Student: The target is a DUF7666 domain-containing protein from Actinomycetes: MASRFVAVHLHSQRVILAGGVVIDLTAIDLSDPVQWCEFHGVTVDGGIAYVYKAVNDAWTTDRGFDYSPGSKTVAPDWDAAPHCGNGLHFGATPGHSRVYMPDATKFVRVGVAVSGLVPLGGKCKAAAVVVAAVEVDRWANEVPQ

The starting minibinder is: GFHVEARLYDAYGRYREFEFNFPASMTRDEIVKQTFRRVLKRVRQEEGSVEGYRKLEINIRPN

Computed backbone of the complex, before any changes:
Amino acid sequence: MASRFVAVHLHSQRVILAGGVVIDLTAIDLSDPVQWCEFHGVTVDGGIAYVYKAVNDAWTTDRGFDYSPGSKTVAPDWDAAPHCGNGLHFGATPGHSRVYMPDATKFVRVGVAVSGLVPLGGKCKAAAVVVAAVEVDRWANEVPQ
Amino acid sequence: GFHVEARLYDAYGRYREFEFNFPASMTRDEIVKQTFRRVLKRVRQEEGSVEGYRKLEINIRPN
């Protein structure tokens, strides 16, 4: 269903007098998880946002969370307040997820509920993985297992 | 089909231009959505972020 994507699109859109379309990017509410996903190009399907994490060879991060393929990690200290900490942090792309963990060797894609996604500027956080981690390359293509 | 010219403006009035062609089967809304997605994706890939841009202007014409 494309209604939420269309709604974000229509919210930011104005029609210009010369028959063109103008989208005011400053009118996009980046604190709204649906609009954040659309702005950053995050795939949303069935209320699930597909986001990325850079991980080490052991499929973990510096905070020790496990993102091994097939895993569904849960943050034990979840806090929905829009600040760093207290949740699982993700980037909109594999490349963006490396900005915050530059020593990472591998990437995973996970699904998180859009309704619980908390935007943090260029990254986001969520309480739990709801679609299991899958290894991807830096272009977001699934790596055969 | 449709020919699309798009301009993505920063806060200083500078812009990047983009061109696309879409099949005749696409609606105006679909073309706008795809133009938005493709422009922001390319800028994100090339520049690392789209947060410095204020406006996307899209002009659609038949071809």
């Amino acid at each position: 269903m494309a209604s939420r994507f269309v709604a974000v699109h229509l919210h930011s859109q104005r029609v210009i007098l010369a028959g063109g379309v103008v989208i005011d990017l400053t009118a996009i509410d980046l604190s709204d998880p649906v609009q954040w996903c659309e702005f950053h190009g995050v795939t949303v399907d069935g209320g699930i946002a597909y986001v990325y994490k850079a991980v080490n060879d052991a499929w973990t991060t510096d905070r020790g969370f496990d993102y091994s393929p097939g895993s569904k990690t849960v943050a034990p200290d979840w806090d929905a307040a829009p600040h760093c900490g207290n949740g699982l942090h993700f980037g909109a792309t594999p490349g963006h997820s490396r900005v915050y963990m530059p020593d990472a060797t591998k990437f995973v894609r996970v699904g998180v509920a859009v309704s619980g996604l908390v935007p943090l500027g260029g990254k986001c956080k969520a309480a739990a993985v709801v679609v299991a981690a899958v290894e991807v390359d830096r272009w977001a293509n699934e790596v055969p297992q | 089909g449709f020919h699309v010219e798009a301009r993505l403006y920063d806060a200083y009035g500078r812009y990047r231009e983009f061109e696309f062609n879409f099949p005749a089967s696409m609606t105006r809304d679909e073309i706008v959505k795809q133009t938005f997605r493709r422009v922001l994706k390319r800028v994100r890939q090339e520049e690392g972020s789209v947060e410095g841009y204020r406006k996307l202007e899209i002009n659609i014409r038949p071809n």

Tutor: Every structure and binding change here is a computational prediction, not an observation.

Student: In the first trial, does Leu56 to Arg make this a weaker binder?

Tutor: Yes, far weaker in the prediction. Leu56, on the binder's third strand, rests against target Ile23 and pairs with its backbone. With arginine, no reliable bound arrangement emerges, plausibly because a charge suits that greasy spot poorly.

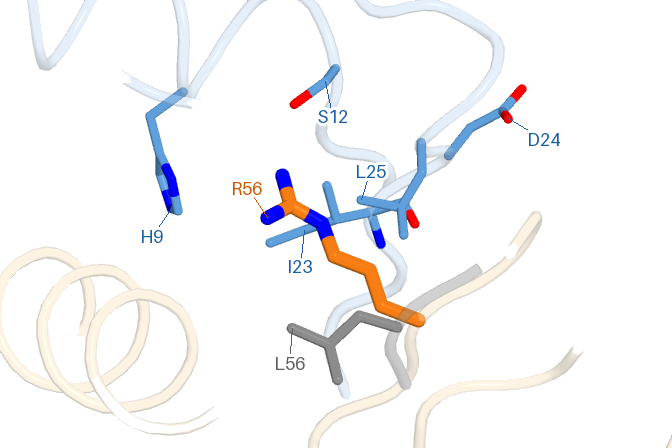
Leu56 to Arg, overlaid on the earlier pose near target Ile23 and Leu25, with the old side chain gray, the new one orange and target residues blue. Only one of the repeated predictions is pictured each time, with dashes for its possible hydrogen bonds; the text goes by what most predictions agree on, which may be fewer bonds.

Student: Give me a call on Tyr53 to Ile with Lys55 to Leu: keep, cut, or indifferent?

Tutor: Cut; predicted binding worsens greatly. The binder's loop residue Tyr53 grazes target Leu25, and its strand residue Lys55 lies against target Val22. The variant cannot be placed with confidence, and neither replacement can be singled out.

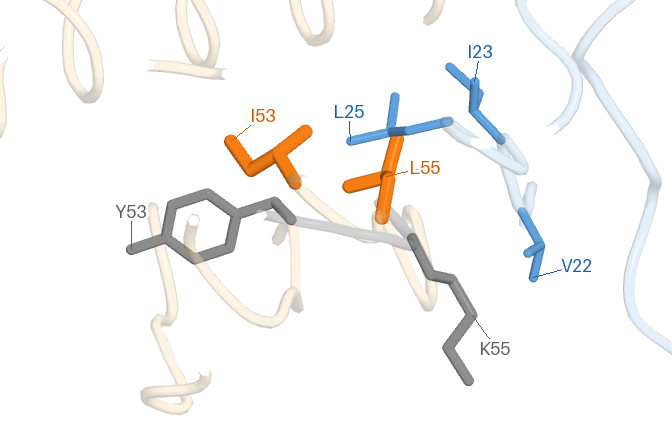
Tyr53 to Ile and Lys55 to Leu, overlaid on the earlier pose beside target Val22, Ile23 and Leu25.

Student: Do Leu40 to Phe, Arg44 to His and Arg54 to Lys together strengthen binding?

Tutor: No, modelled binding gets weaker. On the binder's helix, Leu40 meets target Phe39, and Arg44 hydrogen-bonds to the backbone of target Phe39 and His40. Binder Arg54 pairs with the backbone of target Leu25. The variant's placement is uncertain, so the cause stays open.

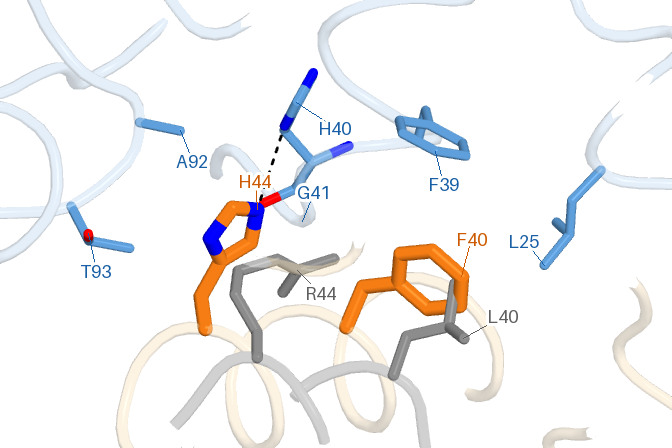
Leu40 to Phe and Arg44 to His near target Phe39, His40 and Gly41.

Student: Is combining Arg28 to Asn, Val50 to Trp and Arg54 to Ile harmful or helpful?

Tutor: Harmful, by prediction. Binder Arg28 hydrogen-bonds to the backbone of target Gly19, while binder Val50 and Arg54 touch target Phe39 and Thr26 respectively. No dependable pose results. Tryptophan might crowd the loop, but these replacements are inseparable.

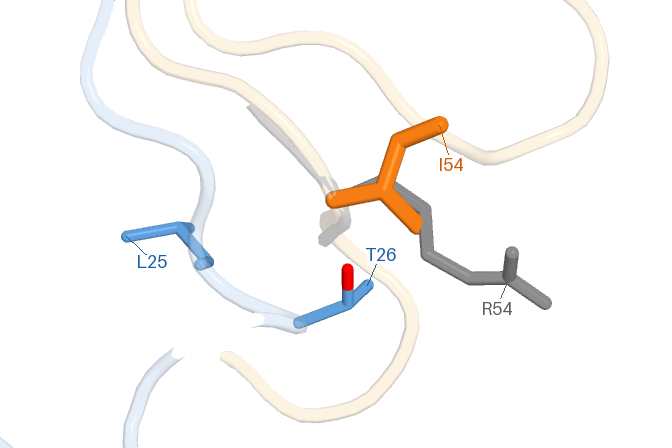
Arg54 to Ile, overlaid on the earlier pose beside target Leu25 and Thr26.

Student: Do Lys41 to Arg, Arg44 to Ser and Gln45 to Met make a weaker binder?

Tutor: No, a much stronger one is predicted, and it becomes the working design. On the binder's helix, Lys41 and Gln45 have no lasting contacts. Now Arg41 hydrogen-bonds to the backbone of target Gly41, and Met45 settles against target Thr93, Pro94, Trp139 and Ala140, a surface suited to a nonpolar chain. Binder Ser44 retains the bond to target His40's backbone but loses the one to Phe39. The pose also shifts, so credit belongs to the set.

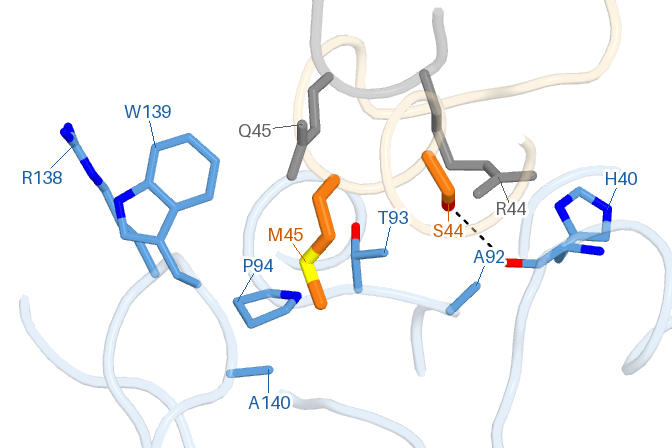
Arg44 to Ser and Gln45 to Met among target His40, Thr93, Pro94, Trp139 and Ala140.

Student: What is your call on Met45 to Gln with Ile60 to Leu?

Tutor: Cut; computed binding worsens sharply. Of methionine's partners, binder Gln45 holds only target Thr93, and binder Leu60 loses isoleucine's faint touch on target Gly19. The lost helix packing looks likelier to matter, though both positions change.

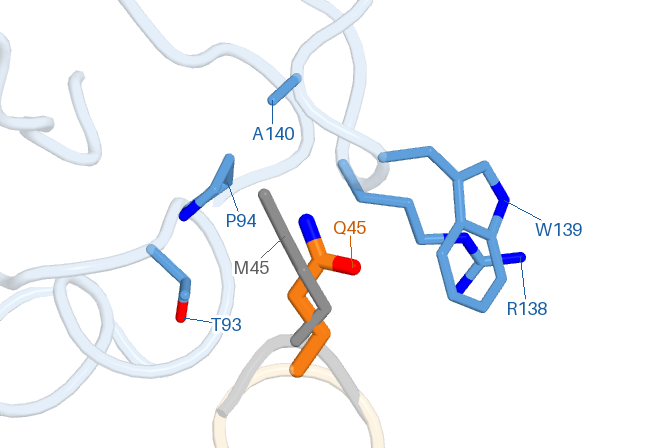
Met45 to Gln beside target Thr93, Pro94, Trp139 and Ala140.

Student: Does Lys55 to Ser strengthen binding?

Tutor: No, predicted binding stays about the same, so Lys55 remains. Serine only brushes target Val22, but binder Glu57 now leans on that residue, perhaps compensating. The long lysine side chain appears dispensable.

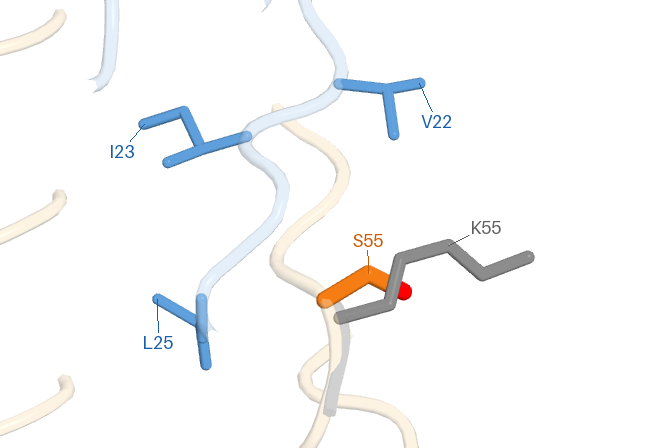
Lys55 to Ser near target Val22, Ile23 and Leu25.

Student: Is Arg28 to Pro harmful or helpful to the complex?

Tutor: Neither; it is predicted to be roughly neutral and is not adopted. In the working design, Arg28 has already lost its bond to target Gly19, and proline makes no steady contact either. Sitting near the start of the binder's helix may explain why proline is tolerated.

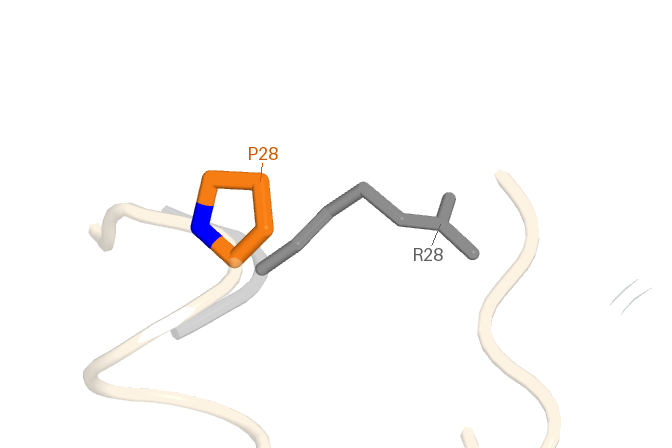
Arg28 to Pro, with no target residue close enough to draw.

Student: Does Tyr53 to His weaken the binder?

Tutor: Yes, it is modelled as weaker. Tyrosine lightly touches target Leu25 and Phe39, while histidine reaches only Leu25. Binder Val32 also loses target Leu10, and binder Met45 loses target Ala140. The larger ring may help seat the binder, which would also fit the earlier loss involving Ile53.

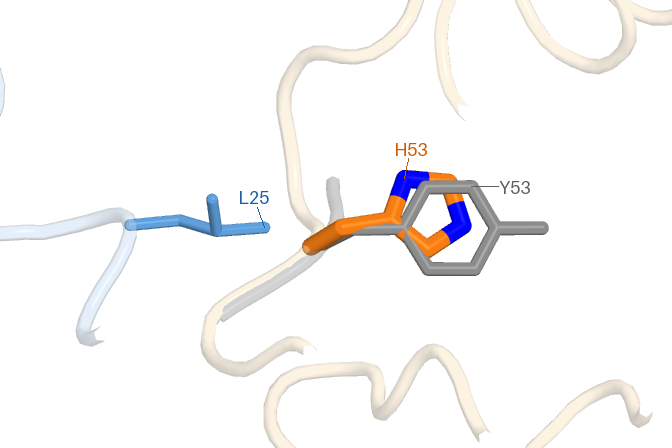
Tyr53 to His beside target Leu25.

Student: Keep, cut, or indifferent on Arg37 to Leu?

Tutor: Indifferent; predicted binding is flat, and Arg37 stays. On the binder's helix, arginine has no persistent partner, whereas leucine lies against target Glu38. A nonpolar group probably gains little beside a charged one.

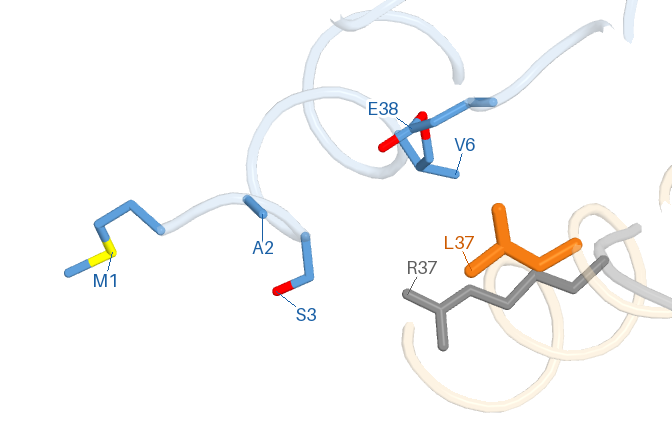
Arg37 to Leu near target Val6 and Glu38.

Student: Do Arg41 to Asn, Glu46 to Asp and Asn59 to Val strengthen binding?

Tutor: No, binding is predicted to get far weaker. Binder Arg41 bonds to target Gly41, while binder Glu46 skims target Trp139 and binder Asn59 skims target Gly19 and Gly20. The variant has no trustworthy pose. Asparagine may be too short to replace arginine's bond, but it is not tested alone.

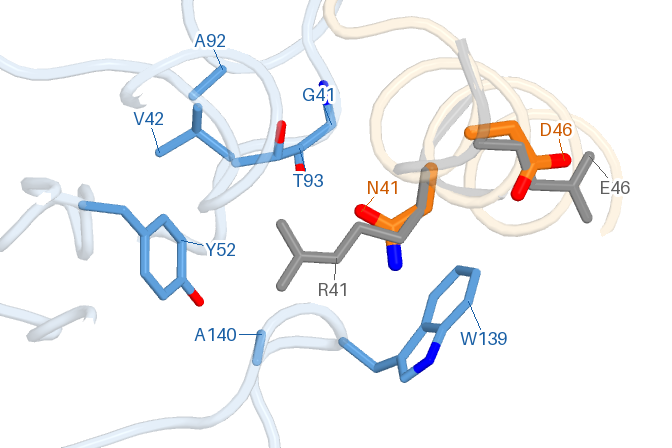
Arg41 to Asn and Glu46 to Asp, overlaid on the earlier pose near target Gly41, Tyr52 and Trp139.

Student: Is Met45 to Gln on its own harmful or helpful?

Tutor: Very harmful, according to the prediction. Binder Gln45 merely grazes target Thr93 and Trp139, giving up methionine's snug fit against them and against Pro94 and Ala140. The two side chains are similar in length, so the polar amide is the likely problem. This replacement suffices for a large loss without any change at binder Ile60.

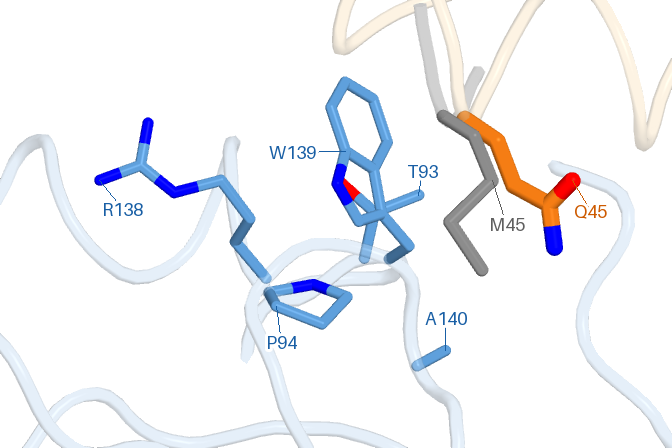
Met45 to Gln facing target Thr93, Pro94, Trp139 and Ala140.

Student: Does Asp29 to Glu with Glu57 to Gln make a weaker binder?

Tutor: No, the model gives a stronger one, and both enter the working design. Binder position 29, on the helix, still meets target Leu10, and position 57, on the strand, still just brushes target Val21 and Val22. These contacts do not explain the gain.

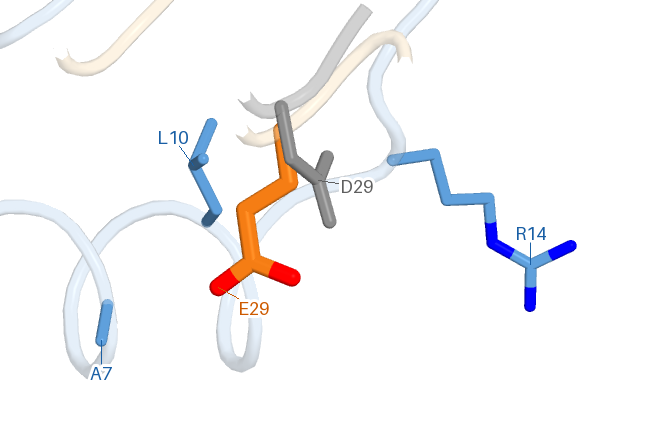
Asp29 to Glu near target Ala7, Leu10 and Arg14.

Student: Give me a call on Leu40 to Met.

Tutor: Keep; predicted binding improves, and Met40 joins the working design. Both side chains sit against target Phe39, while the binder's helix actually loses contacts with target Val6 and Leu10. Flexible, unbranched methionine may fit the ring better than leucine or the bulky phenylalanine tried earlier, though the contacts alone do not show why.

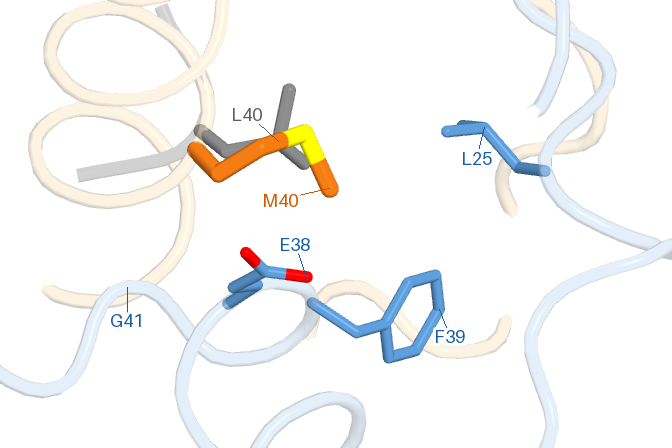
Leu40 to Met beside target Leu25, Glu38 and Phe39.

Student: Does Met40 to Leu with Arg41 to Lys strengthen binding?

Tutor: No, computed binding gets weaker. Binder Leu40 still touches target Phe39. Binder Arg41 hydrogen-bonds to target Tyr52 and the Gly41 backbone, and lysine trades those for target Thr43. That exchange may cost something, but undoing the favorable Met40 could account for the decline by itself.

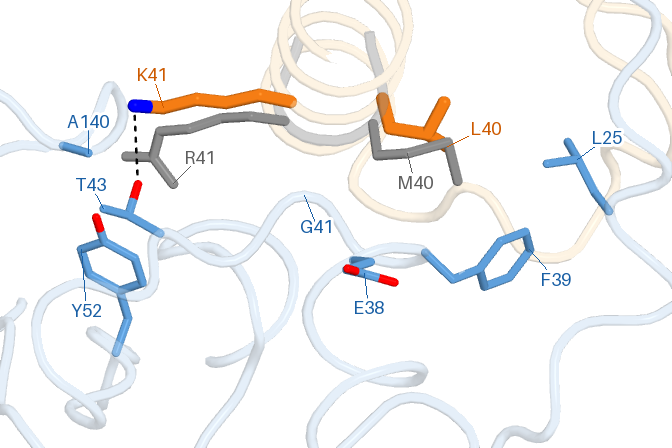
Met40 to Leu and Arg41 to Lys near target Phe39, Gly41, Thr43 and Tyr52.

Student: Is Lys33 to Trp with Glu51 to Asp harmful or helpful?

Tutor: Neither; the prediction is roughly neutral, so both are left out. Binder Trp33 reaches target Phe5, where lysine has no steady partner. In the binder's loop, the shorter Asp51 loses glutamate's close contact with target His40 and its bond to the Gly122 backbone. The effects may cancel, or both may be small.

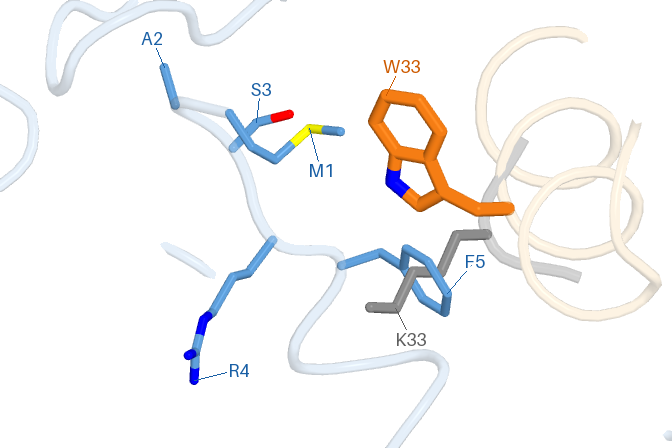
Lys33 to Trp near target residues Met1 through Phe5.

Student: Do Ser49 to His and Glu51 to Ile weaken the binder?

Tutor: No, predicted binding is essentially unchanged, and the working design stands. Binder His49 loses the backbone hydrogen bond to target His96. Binder Ile51 loses the bond to target Gly122 and only skims target Phe39 and His40. These loop contacts apparently contribute little.

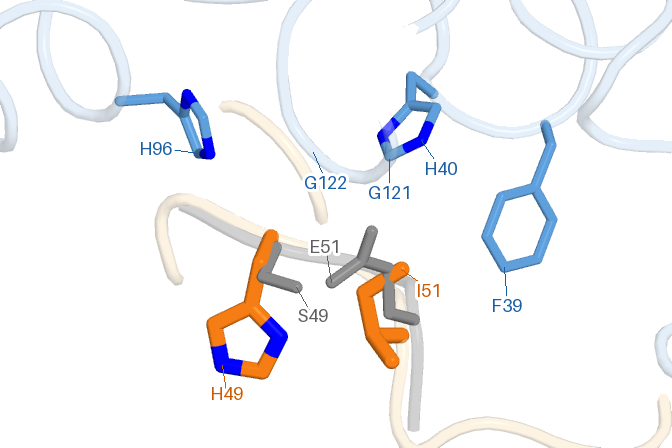
Ser49 to His and Glu51 to Ile near target His40, His96 and Gly122.

Student: And your call on Leu8 to Phe?

Tutor: Cut; modelled binding worsens greatly. Leu8, on the binder's first strand, has only a glancing contact with target Leu25, yet phenylalanine leaves no convincing pose. That contact hardly explains so large a loss; the bigger ring might disturb the binder's own core.

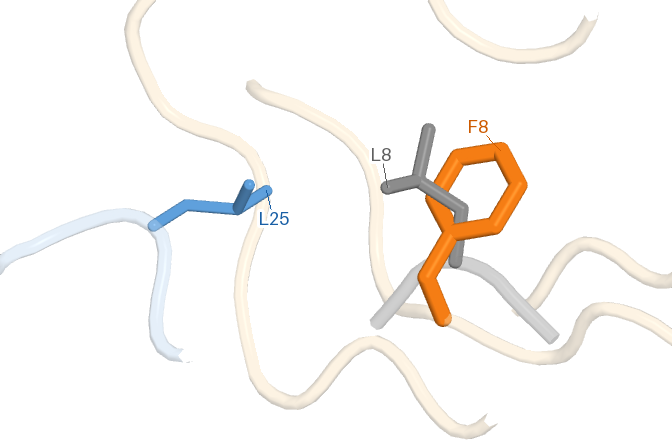
Leu8 to Phe, overlaid on the earlier pose beside target Leu25.

Student: Does Val50 to Ala with Ile58 to Val strengthen binding?

Tutor: No, it is predicted to weaken, so neither is kept. Binder Ala50 still touches target Phe39 but loses valine's contact with His40, and binder Val58 preserves the backbone pairing with target Val21. Both side chains shrink, so thinner packing is plausible, despite new contacts from binder Phe36 and Met40 to target Ile28 and Leu25 respectively.

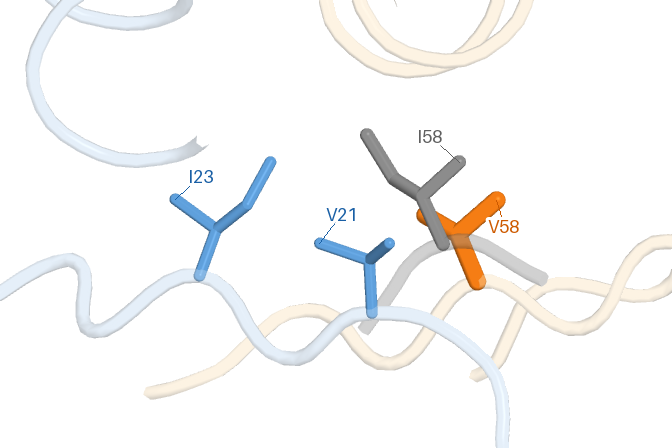
Ile58 to Val beside target Val21 and Ile23.

Student: Which design comes out best overall?

Tutor: The one carrying Glu29, Met40, Arg41, Ser44, Met45 and Gln57. It has a confidently modelled interface and is predicted to bind far better than the start.

Its sequence is: GFHVEARLYDAYGRYREFEFNFPASMTREEIVKQTFRRVMRRVSMEEGSVEGYRKLQINIRPN

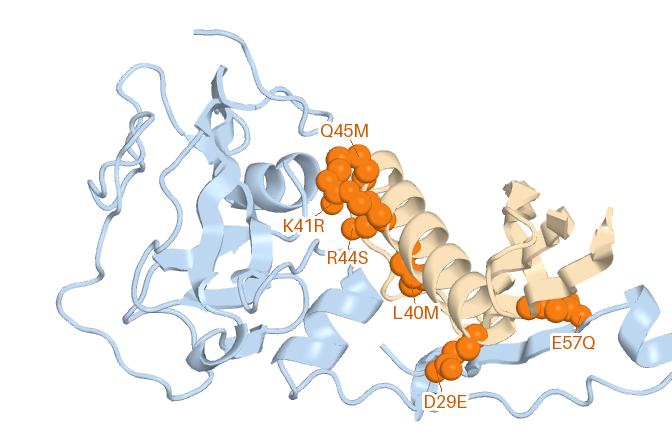
The final complex, with the target pale blue, the binder pale orange and side chains that differ from the start as orange spheres.

Student: What does this target want from a binder?

Tutor: The predictions favor a strand and a helix working together. On the strand, binder Arg54, Leu56, Ile58 and Ile60 pair through their backbones with target Leu25, Ile23, Val21 and Gly19, and position 56 prefers nonpolar leucine to arginine.

On the helix, the clearest preference is methionine at 45, against target Thr93, Trp139 and Ala140. Methionine also beats leucine at 40, beside target Phe39. Binder Val32 and Phe36 cover the target's greasy stretch around Val21, Ile23 and Leu25, though neither is varied. Binder Arg41 and Ser44 supply hydrogen bonds to target Gly41, Tyr52 and His40, and are favored only in combination with other replacements, as are Glu29 and Gln57.

Binder positions 28, 37 and 55 accept some substitution, as apparently do 33, 49 and 51. The predictions argue against arginine at 56, glutamine at 45, phenylalanine at 8, histidine at 53, and shrinking Val50 and Ile58 together.